# A minibinder against a glycosyltransferase N-terminal domain

An isoleucine followed by a proline marked out this site, in a short loop among helices bearing methionines, phenylalanines and lysines. The target was a glycosyltransferase subfamily 4-like N-terminal domain-containing protein, and the binder was a 74-residue helical miniprotein. All structures and effects described here came from computational prediction, and none was measured.

Target sequence: MKILVVYRTEKDFVGKFVKNIAESLKKQGHEVDLVSRNEDLNFETLSSSMEGLKGFILKINEKENYDIIYTQDWSIAMPLLIPSKVLFEKHYCLFHDIEPSSKSKIFQKIVGNMLGNKLLVKTKELKEKFPKAIPSKNGLEVLDLKK

Starting binder: DDEEERLVELVVEALKKLKKEVKAEELTKDEIERRMEEFKKRIKEEVSDEDYSDLFSFVMDFLFRFFIAVLSLQ

Computed backbone of the complex, before any changes:
Amino acid sequence: MKILVVYRTEKDFVGKFVKNIAESLKKQGHEVDLVSRNEDLNFETLSSSMEGLKGFILKINEKENYDIIYTQDWSIAMPLLIPSKVLFEKHYCLFHDIEPSSKSKIFQKIVGNMLGNKLLVKTKELKEKFPKAIPSKNGLEVLDLKK
Amino acid sequence: DDEEERLVELVVEALKKLKKEVKAEELTKDEIERRMEEFKKRIKEEVSDEDYSDLFSFVMDFLFRFFIAVLSLQ
């Protein structure tokens, strides 16, 4: 399969984990494009990403025709919540951990509930908060959801 | 605690309804904006000023601006 992985930054533990997801997918024979919002796209604020990230993803998908568009955490999924017809079937999101702040917890709850069964969760704690989500300790179970 | 969860449920249900209406291609940009403002006003009326935290007000204002901007880029 051809997979686009989009995440926030390479500079933290989540970014290292996402790089390992991308490498594991490549080792299984999939084509993977890995794109960081902050480093590759230079959308360093949530506000700038809301205006630009959906447009970027639609444009690159027109060229590459991905089977899966795999966003990491609520902030990357949020611009895609009201998807075009094209993105509706391809978009999946992995939540890595419960957000630490009051603001981000509220956003995570809203975004996670909007995603429903398009959401994968890395921990048991996240599964308890998002019962419709699919457990995915290693982030690779997204391969099982695409028909 | 319970108030926060109730507000999240109200926001999610309103956003799901809006998503369905936009997908049906029934609404203009201006009409989406009006519905989001009416929803914001209803939330403020149903929740007292003391129960409606500055944090949740900020989240609601951000979500309104966010969804209007995203929809205008379609």

At the start, binder helix 1 ran along target I106, K109, I110 and M114, while helix 3 covered M50, M78 and F107. Both reached the target's I82 loop. Each variant was built from, and compared with, the best design so far, called the reference. Substitutions always refer to the binder.

## V11G + L15E

V11G + L15E gave a predicted loss. In helix 1, V11 had rested against target I110 and L15 against M114, whereas the variant could not be placed reliably. Removing one nonpolar side chain and charging the other probably suited this greasy surface poorly, though the two effects could not be separated.

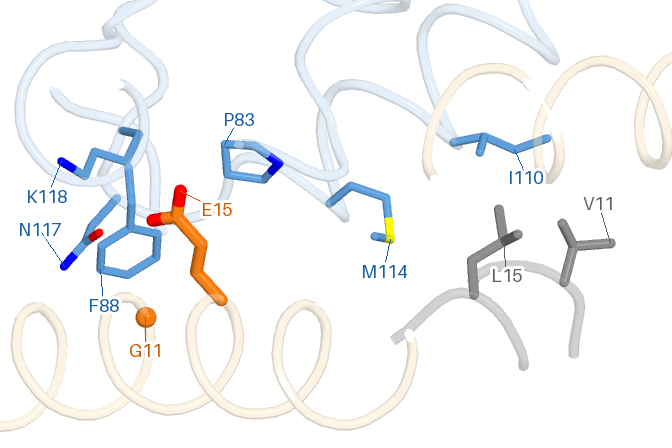
V11G + L15E laid onto the earlier pose near target I110 and M114, with old side chains gray, new ones orange and target residues blue. Each close-up shows one of several predicted models, with close polar atoms joined by dashes; some don't hold up in repeat predictions, and the text doesn't count them.

## F62S + V70I

F62S + V70I was predicted to be neutral. In helix 3, F62 had touched target L46, M50, M78 and F107, of which serine kept only F107. Isoleucine at 70 added M50 and P79 to valine's contact with K54. One change may have offset the other, and the reference stayed.

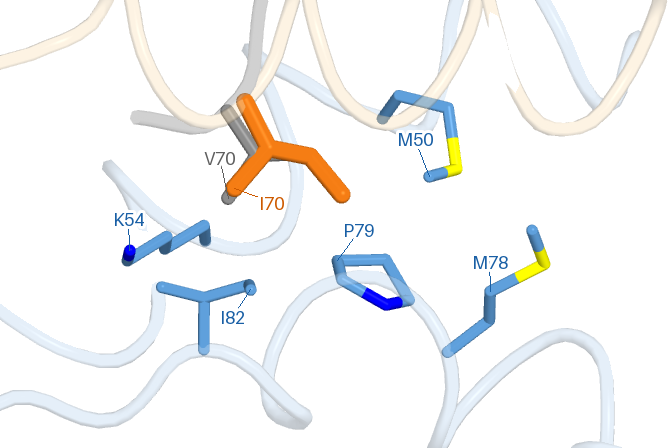
V70I beside target M50, K54 and P79.

## E5A

E5A was predicted to diminish binding. Near the start of helix 1, E5 had formed a salt bridge with target K109, and the alanine variant had no dependable binding position. Losing a negative charge near that lysine might have mattered, but the cause remained uncertain.

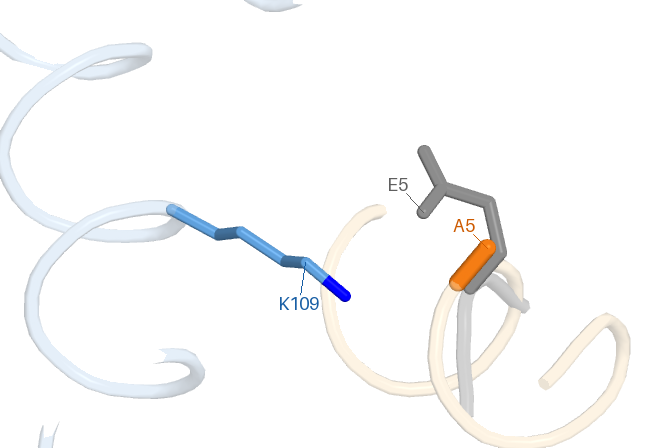
E5A and target K109.

## V22I

V22I left predicted binding essentially unchanged. Both side chains only grazed target I82 from helix 1, so the extra carbon apparently found little to cover. Binder K19 picked up target F88, but the variant was not kept.

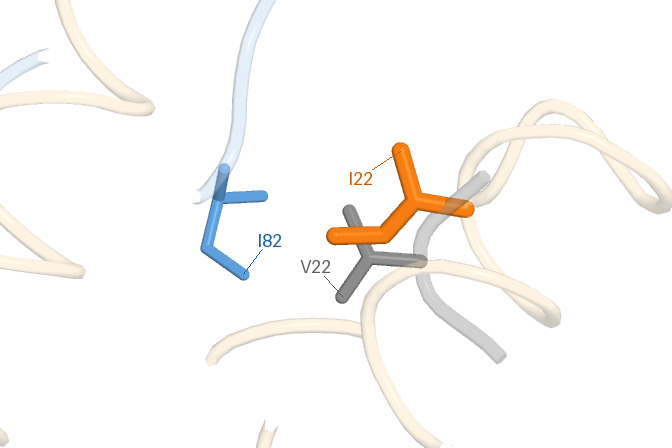
V22I next to target I82.

## K16I + F58Y + F62Y

The combination K16I + F58Y + F62Y was predicted to be deleterious. Binder K16 had lain against target M114, close to the like charge of K132. F58 had contacted target K103, and F62 the nonpolar patch around M78. No trustworthy arrangement emerged for the variant. A hydroxyl in that patch could have been costly, but no single substitution could be blamed.

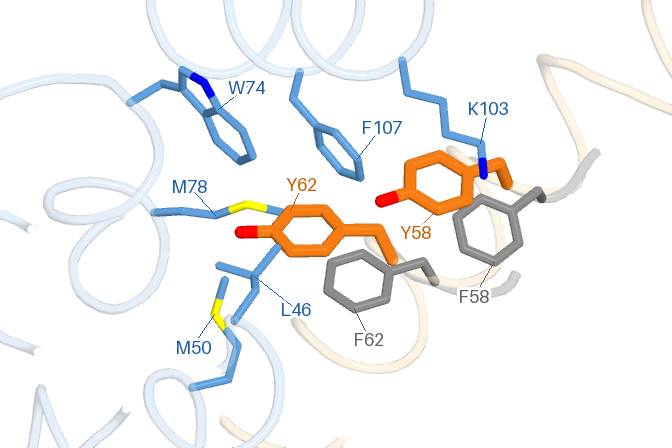
F58Y and F62Y laid onto the earlier pose near target L46, M50, M78, K103 and F107.

## K23W

K23W produced a large predicted gain. The lysine in helix 1 had only brushed target F88. Tryptophan lay against target S84, K85 and F88 and hydrogen-bonded to the backbone of I82. An indole offers both a broad face and an NH donor, which probably suited a loop with available backbone beside an aromatic ring.

Binder L15 and V22 also settled against target I82, and the backbone of V70 bonded to target K54, while K19 let go of P83. This variant became the reference.

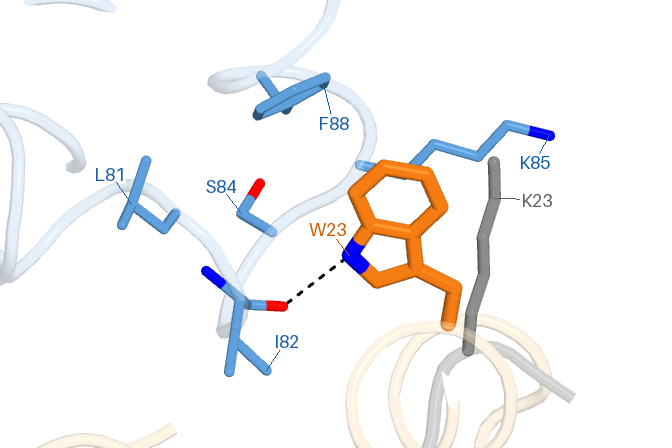
K23W among target I82, S84, K85 and F88.

## L15R

A large predicted loss followed L15R. The leucine had sat against target I82 and M114, and with arginine the binder's placement became unreliable. As with the earlier variant carrying glutamate here, the likely problem was a charge between nonpolar side chains.

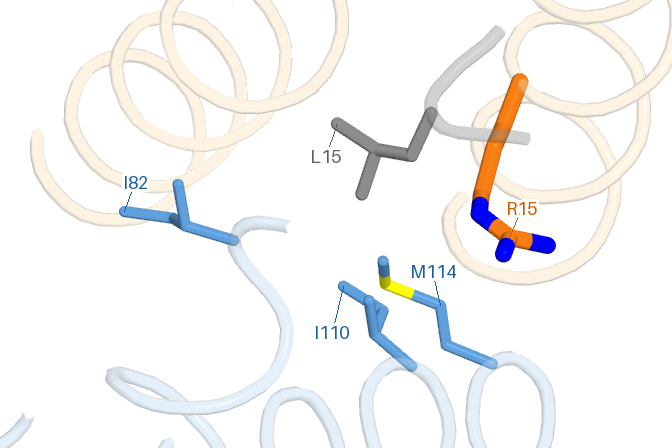
L15R near target I82, I110 and M114.

## K19R + F58W + F66Q

K19R + F58W + F66Q was predicted to boost binding. Arginine kept the lysine's contact with target I82, reached F88 and hydrogen-bonded to the backbone of M114. Tryptophan at 58 added target F107 to the existing K103 contact. At 66 in helix 3, glutamine touched target S47 and M50, where phenylalanine had touched M50, M78 and P79.

Binder F67 gained target M50 and M78, and L71 gained I82, while F62 lost M78. The longer reach of arginine and the wider tryptophan ring could both have helped, but their shares were unknown. All three substitutions entered the reference.

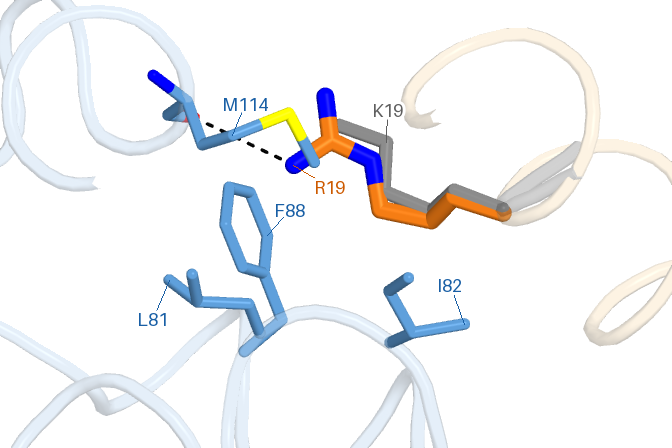
K19R with target L81, I82, F88 and M114.

## F62W

F62W was predicted to be deleterious. Phenylalanine had contacted target L46 and F107, whereas tryptophan met M50 instead. Binder W58, V59 and L63 lost their respective contacts with target K103, I106 and F107, suggesting that the bulkier ring disturbed the seating of helix 3.

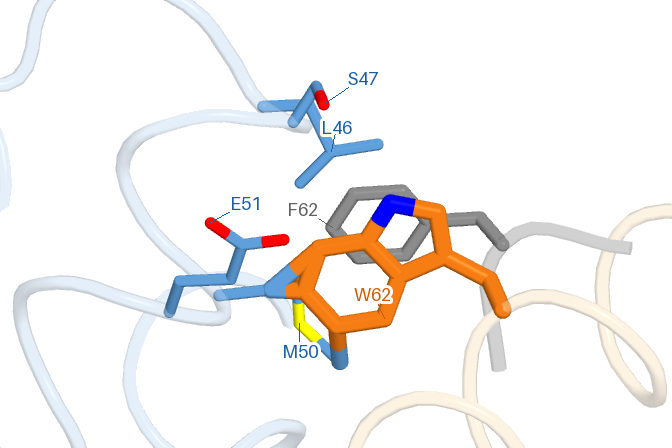
F62W near target L46 and M50, with the old binder laid onto the new pose.

## V70P

For V70P, the result was a predicted loss. Valine had touched target M50, K54 and P83, with its backbone hydrogen-bonded to K54. Proline only skimmed K54, and binder Q66 and F67 lost target S47 and M50, respectively. Lacking an amide hydrogen, proline probably distorted the end of helix 3.

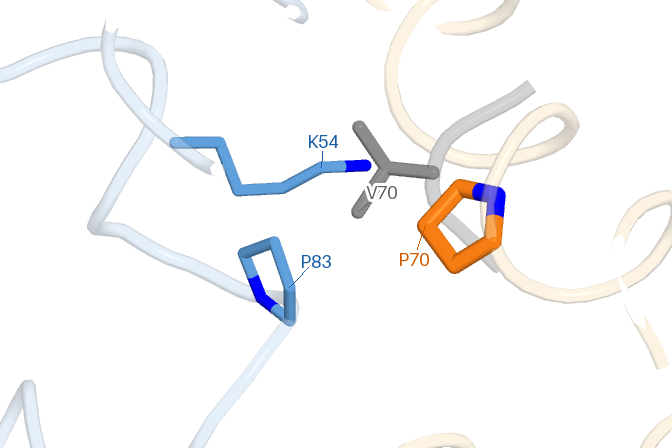
V70P near target K54 and P83, with the old binder laid onto the new pose.

## V11M + W23L

V11M + W23L was predicted to diminish binding. Methionine touched target I110 as valine had. Leucine at 23 kept S84 but gave up K85, F88 and the bond to the I82 backbone, and binder L15 lost I82. The missing indole was the more plausible cause, although methionine was not tested alone.

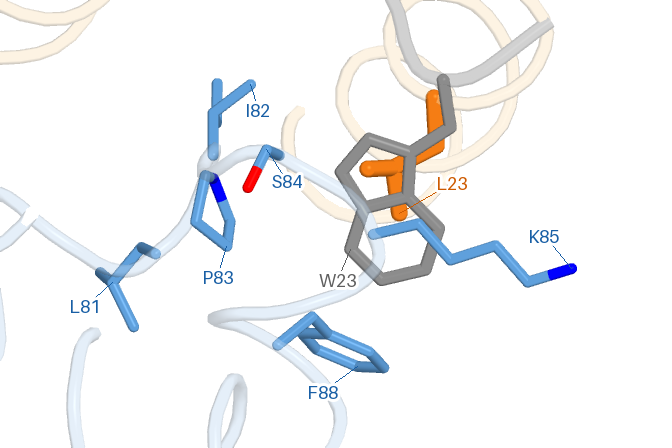
W23L beside target I82, S84, K85 and F88.

## E4D + W23N

The pair E4D + W23N also brought a predicted loss. In helix 1, the shorter aspartate touched target I106 in place of glutamate's salt bridge to K109. Asparagine made only glancing contact with target K85. It can donate hydrogen bonds, but apparently lacked tryptophan's reach and surface. Either substitution could have contributed.

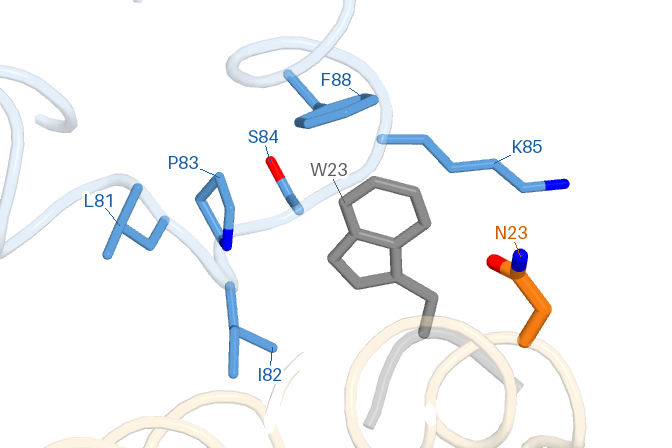
W23N beside target I82, S84, K85 and F88.

## V22N

V22N was predicted to be neutral. Valine had contacted target I82, while asparagine found no lasting partner, and binder L18 met I82 instead. Binder W23 lost its hydrogen bond to the loop, hinting that this bond was not the whole of its value. The reference was retained.

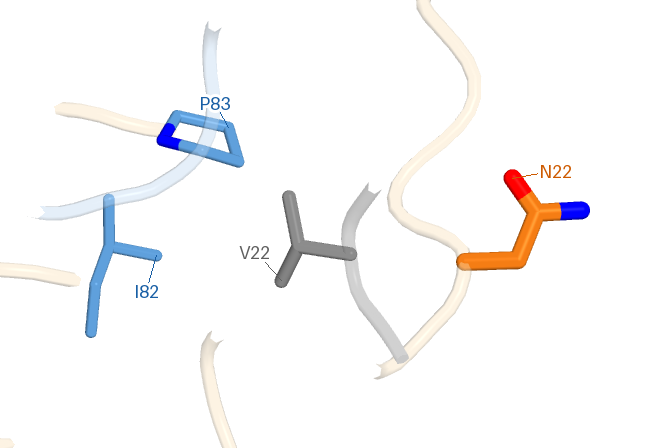
V22N near target I82 and P83.

## L71I

L71I made no appreciable difference to predicted binding and was not adopted. At the end of helix 3, isoleucine kept leucine's contact with target I82 but lost P83, while binder F62 gained target S47. Either nonpolar shape seemed adequate.

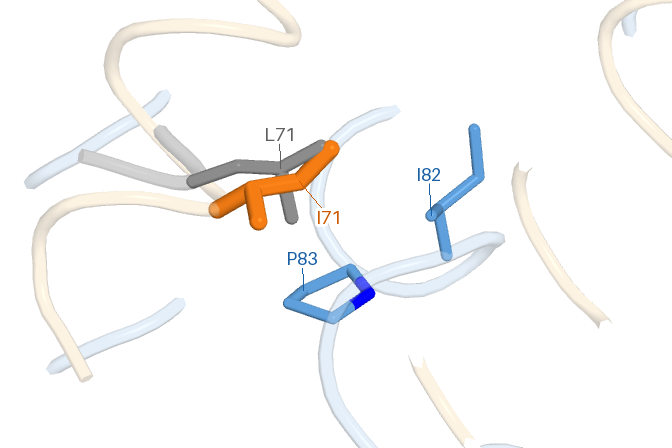
L71I against target I82 and P83.

## K16H + L55M + V59A

K16H + L55M + V59A was predicted to be strongly deleterious. Histidine still met target M114. In helix 3, methionine at 55 kept target K103 and I106 but lost S102, and alanine at 59 kept F107 but lost I106. Binder V12 and L15 also lost target I110 and I82, respectively. Thinner coverage of I106 may have loosened both helices, but no substitution was isolated.

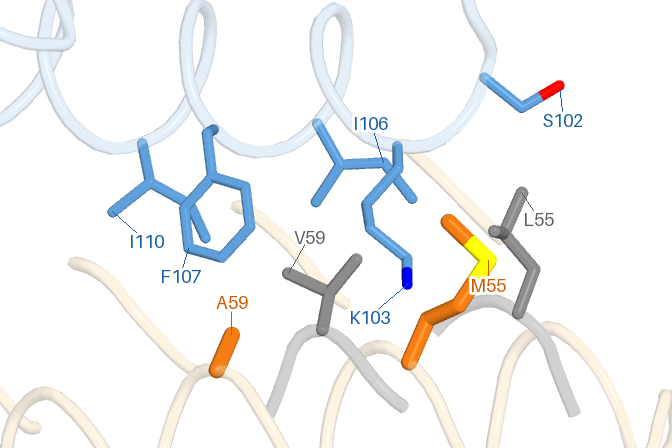
L55M and V59A along target S102, K103, I106 and F107.

## E4V + R19E + A69R

E4V + R19E + A69R led to a large predicted loss. Valine gave up the salt bridge to target K109. Glutamate at 19 merely grazed target L81 and P83, abandoning I82, F88 and the M114 backbone, and binder W23 lost I82 and S84. In helix 3, arginine at 69 turned alanine's faint contact with target E51 into a salt bridge.

That new pairing did not rescue the variant. Glutamate cannot replace arginine as a donor to a backbone carbonyl, making R19E a plausible but unproven cause.

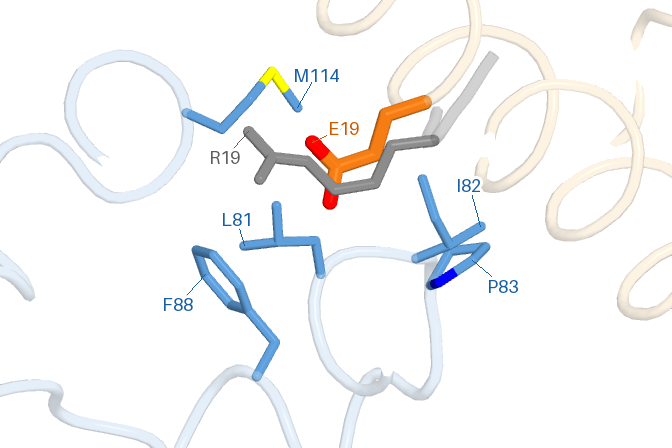
R19E near target L81, I82, P83, F88 and M114.

## E4Y

The predicted effect of E4Y was neutral, and it was not kept. Tyrosine lay against target I106, and the salt bridges from both E4 and E5 to target K109 disappeared. The ring may have compensated, or the bridges may have been worth little. Either way, a missing salt bridge alone did not readily explain the E5A result.

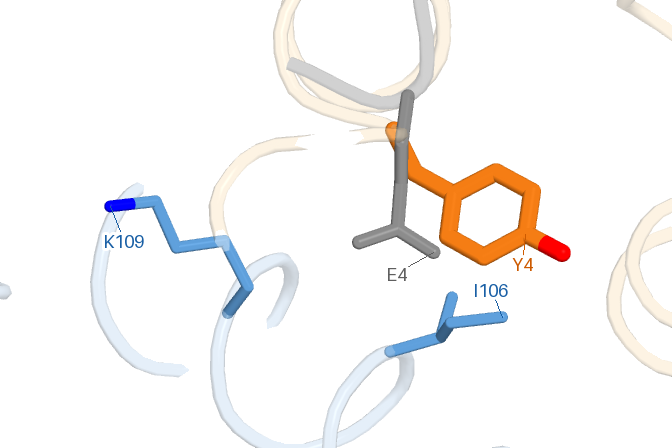
E4Y beside target I106 and K109.

## M60I + L73A

M60I + L73A was predicted to be beneficial. Neither side chain at 60, in helix 3, had a consistent target contact. In the binder's tail, L73 had none either, whereas alanine touched target E51 and its backbone hydrogen-bonded to K54. Binder Q66 also gained target M78.

The smaller residue may have let the tail sit closer. However, the same backbone bond had appeared with leucine in the neutral E4Y variant, and an indirect effect of M60I remained possible. Both substitutions were carried forward.

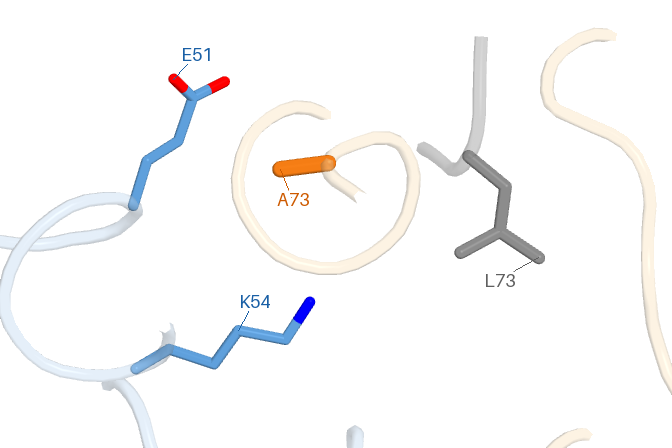
L73A near target E51 and K54, with the old binder laid onto the new pose.

## The resulting design

The best design carried K19R + K23W + F58W + M60I + F66Q + L73A. It showed a large predicted gain over the start, with a confidently modelled interface.

Final binder: DDEEERLVELVVEALKKLRKEVWAEELTKDEIERRMEEFKKRIKEEVSDEDYSDLFSWVIDFLFRQFIAVLSAQ

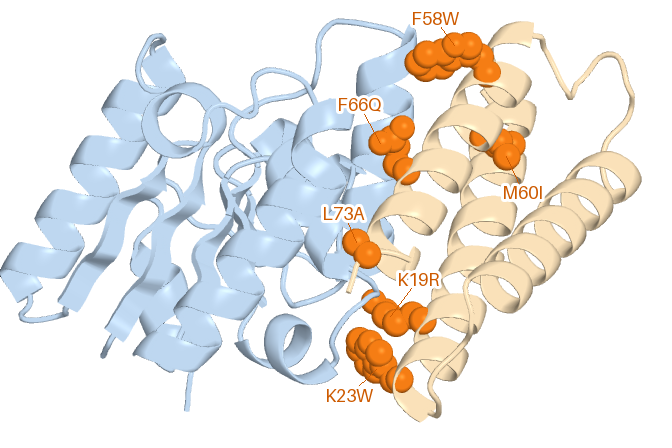
The final complex, with the target pale blue, the binder pale orange and side chains that differ from the start as orange spheres.

## What the target wants from a binder

The predictions favored a broad nonpolar interface with hydrogen bonds at its edges. The clearest preference was for tryptophan at binder position 23, spanning target S84, K85 and F88 beside the I82 backbone. Position 15 appeared to need a nonpolar side chain between target I82 and M114, while V8, V11 and V12 covered target I110. Arginine at 19 linked the loop to the M114 backbone, though its benefit was seen only together with W58 and Q66.

In helix 3, the favored design set L55, W58, V59, F62 and L63 along the face bearing target K103, I106 and F107, with Q66, F67 and V70 around target M50. Alanine at 73 accompanied a gain shared with I60. Glutamate was preferred to alanine at 5, for unclear reasons, while positions 4, 22 and 71 each tolerated at least one replacement.

The predictions argued against arginine at 15, tryptophan at 62 and proline at 70. Less directly, because other substitutions came with them, they disfavored glutamate at 15 or 19 and smaller side chains at 11, 23 or 59.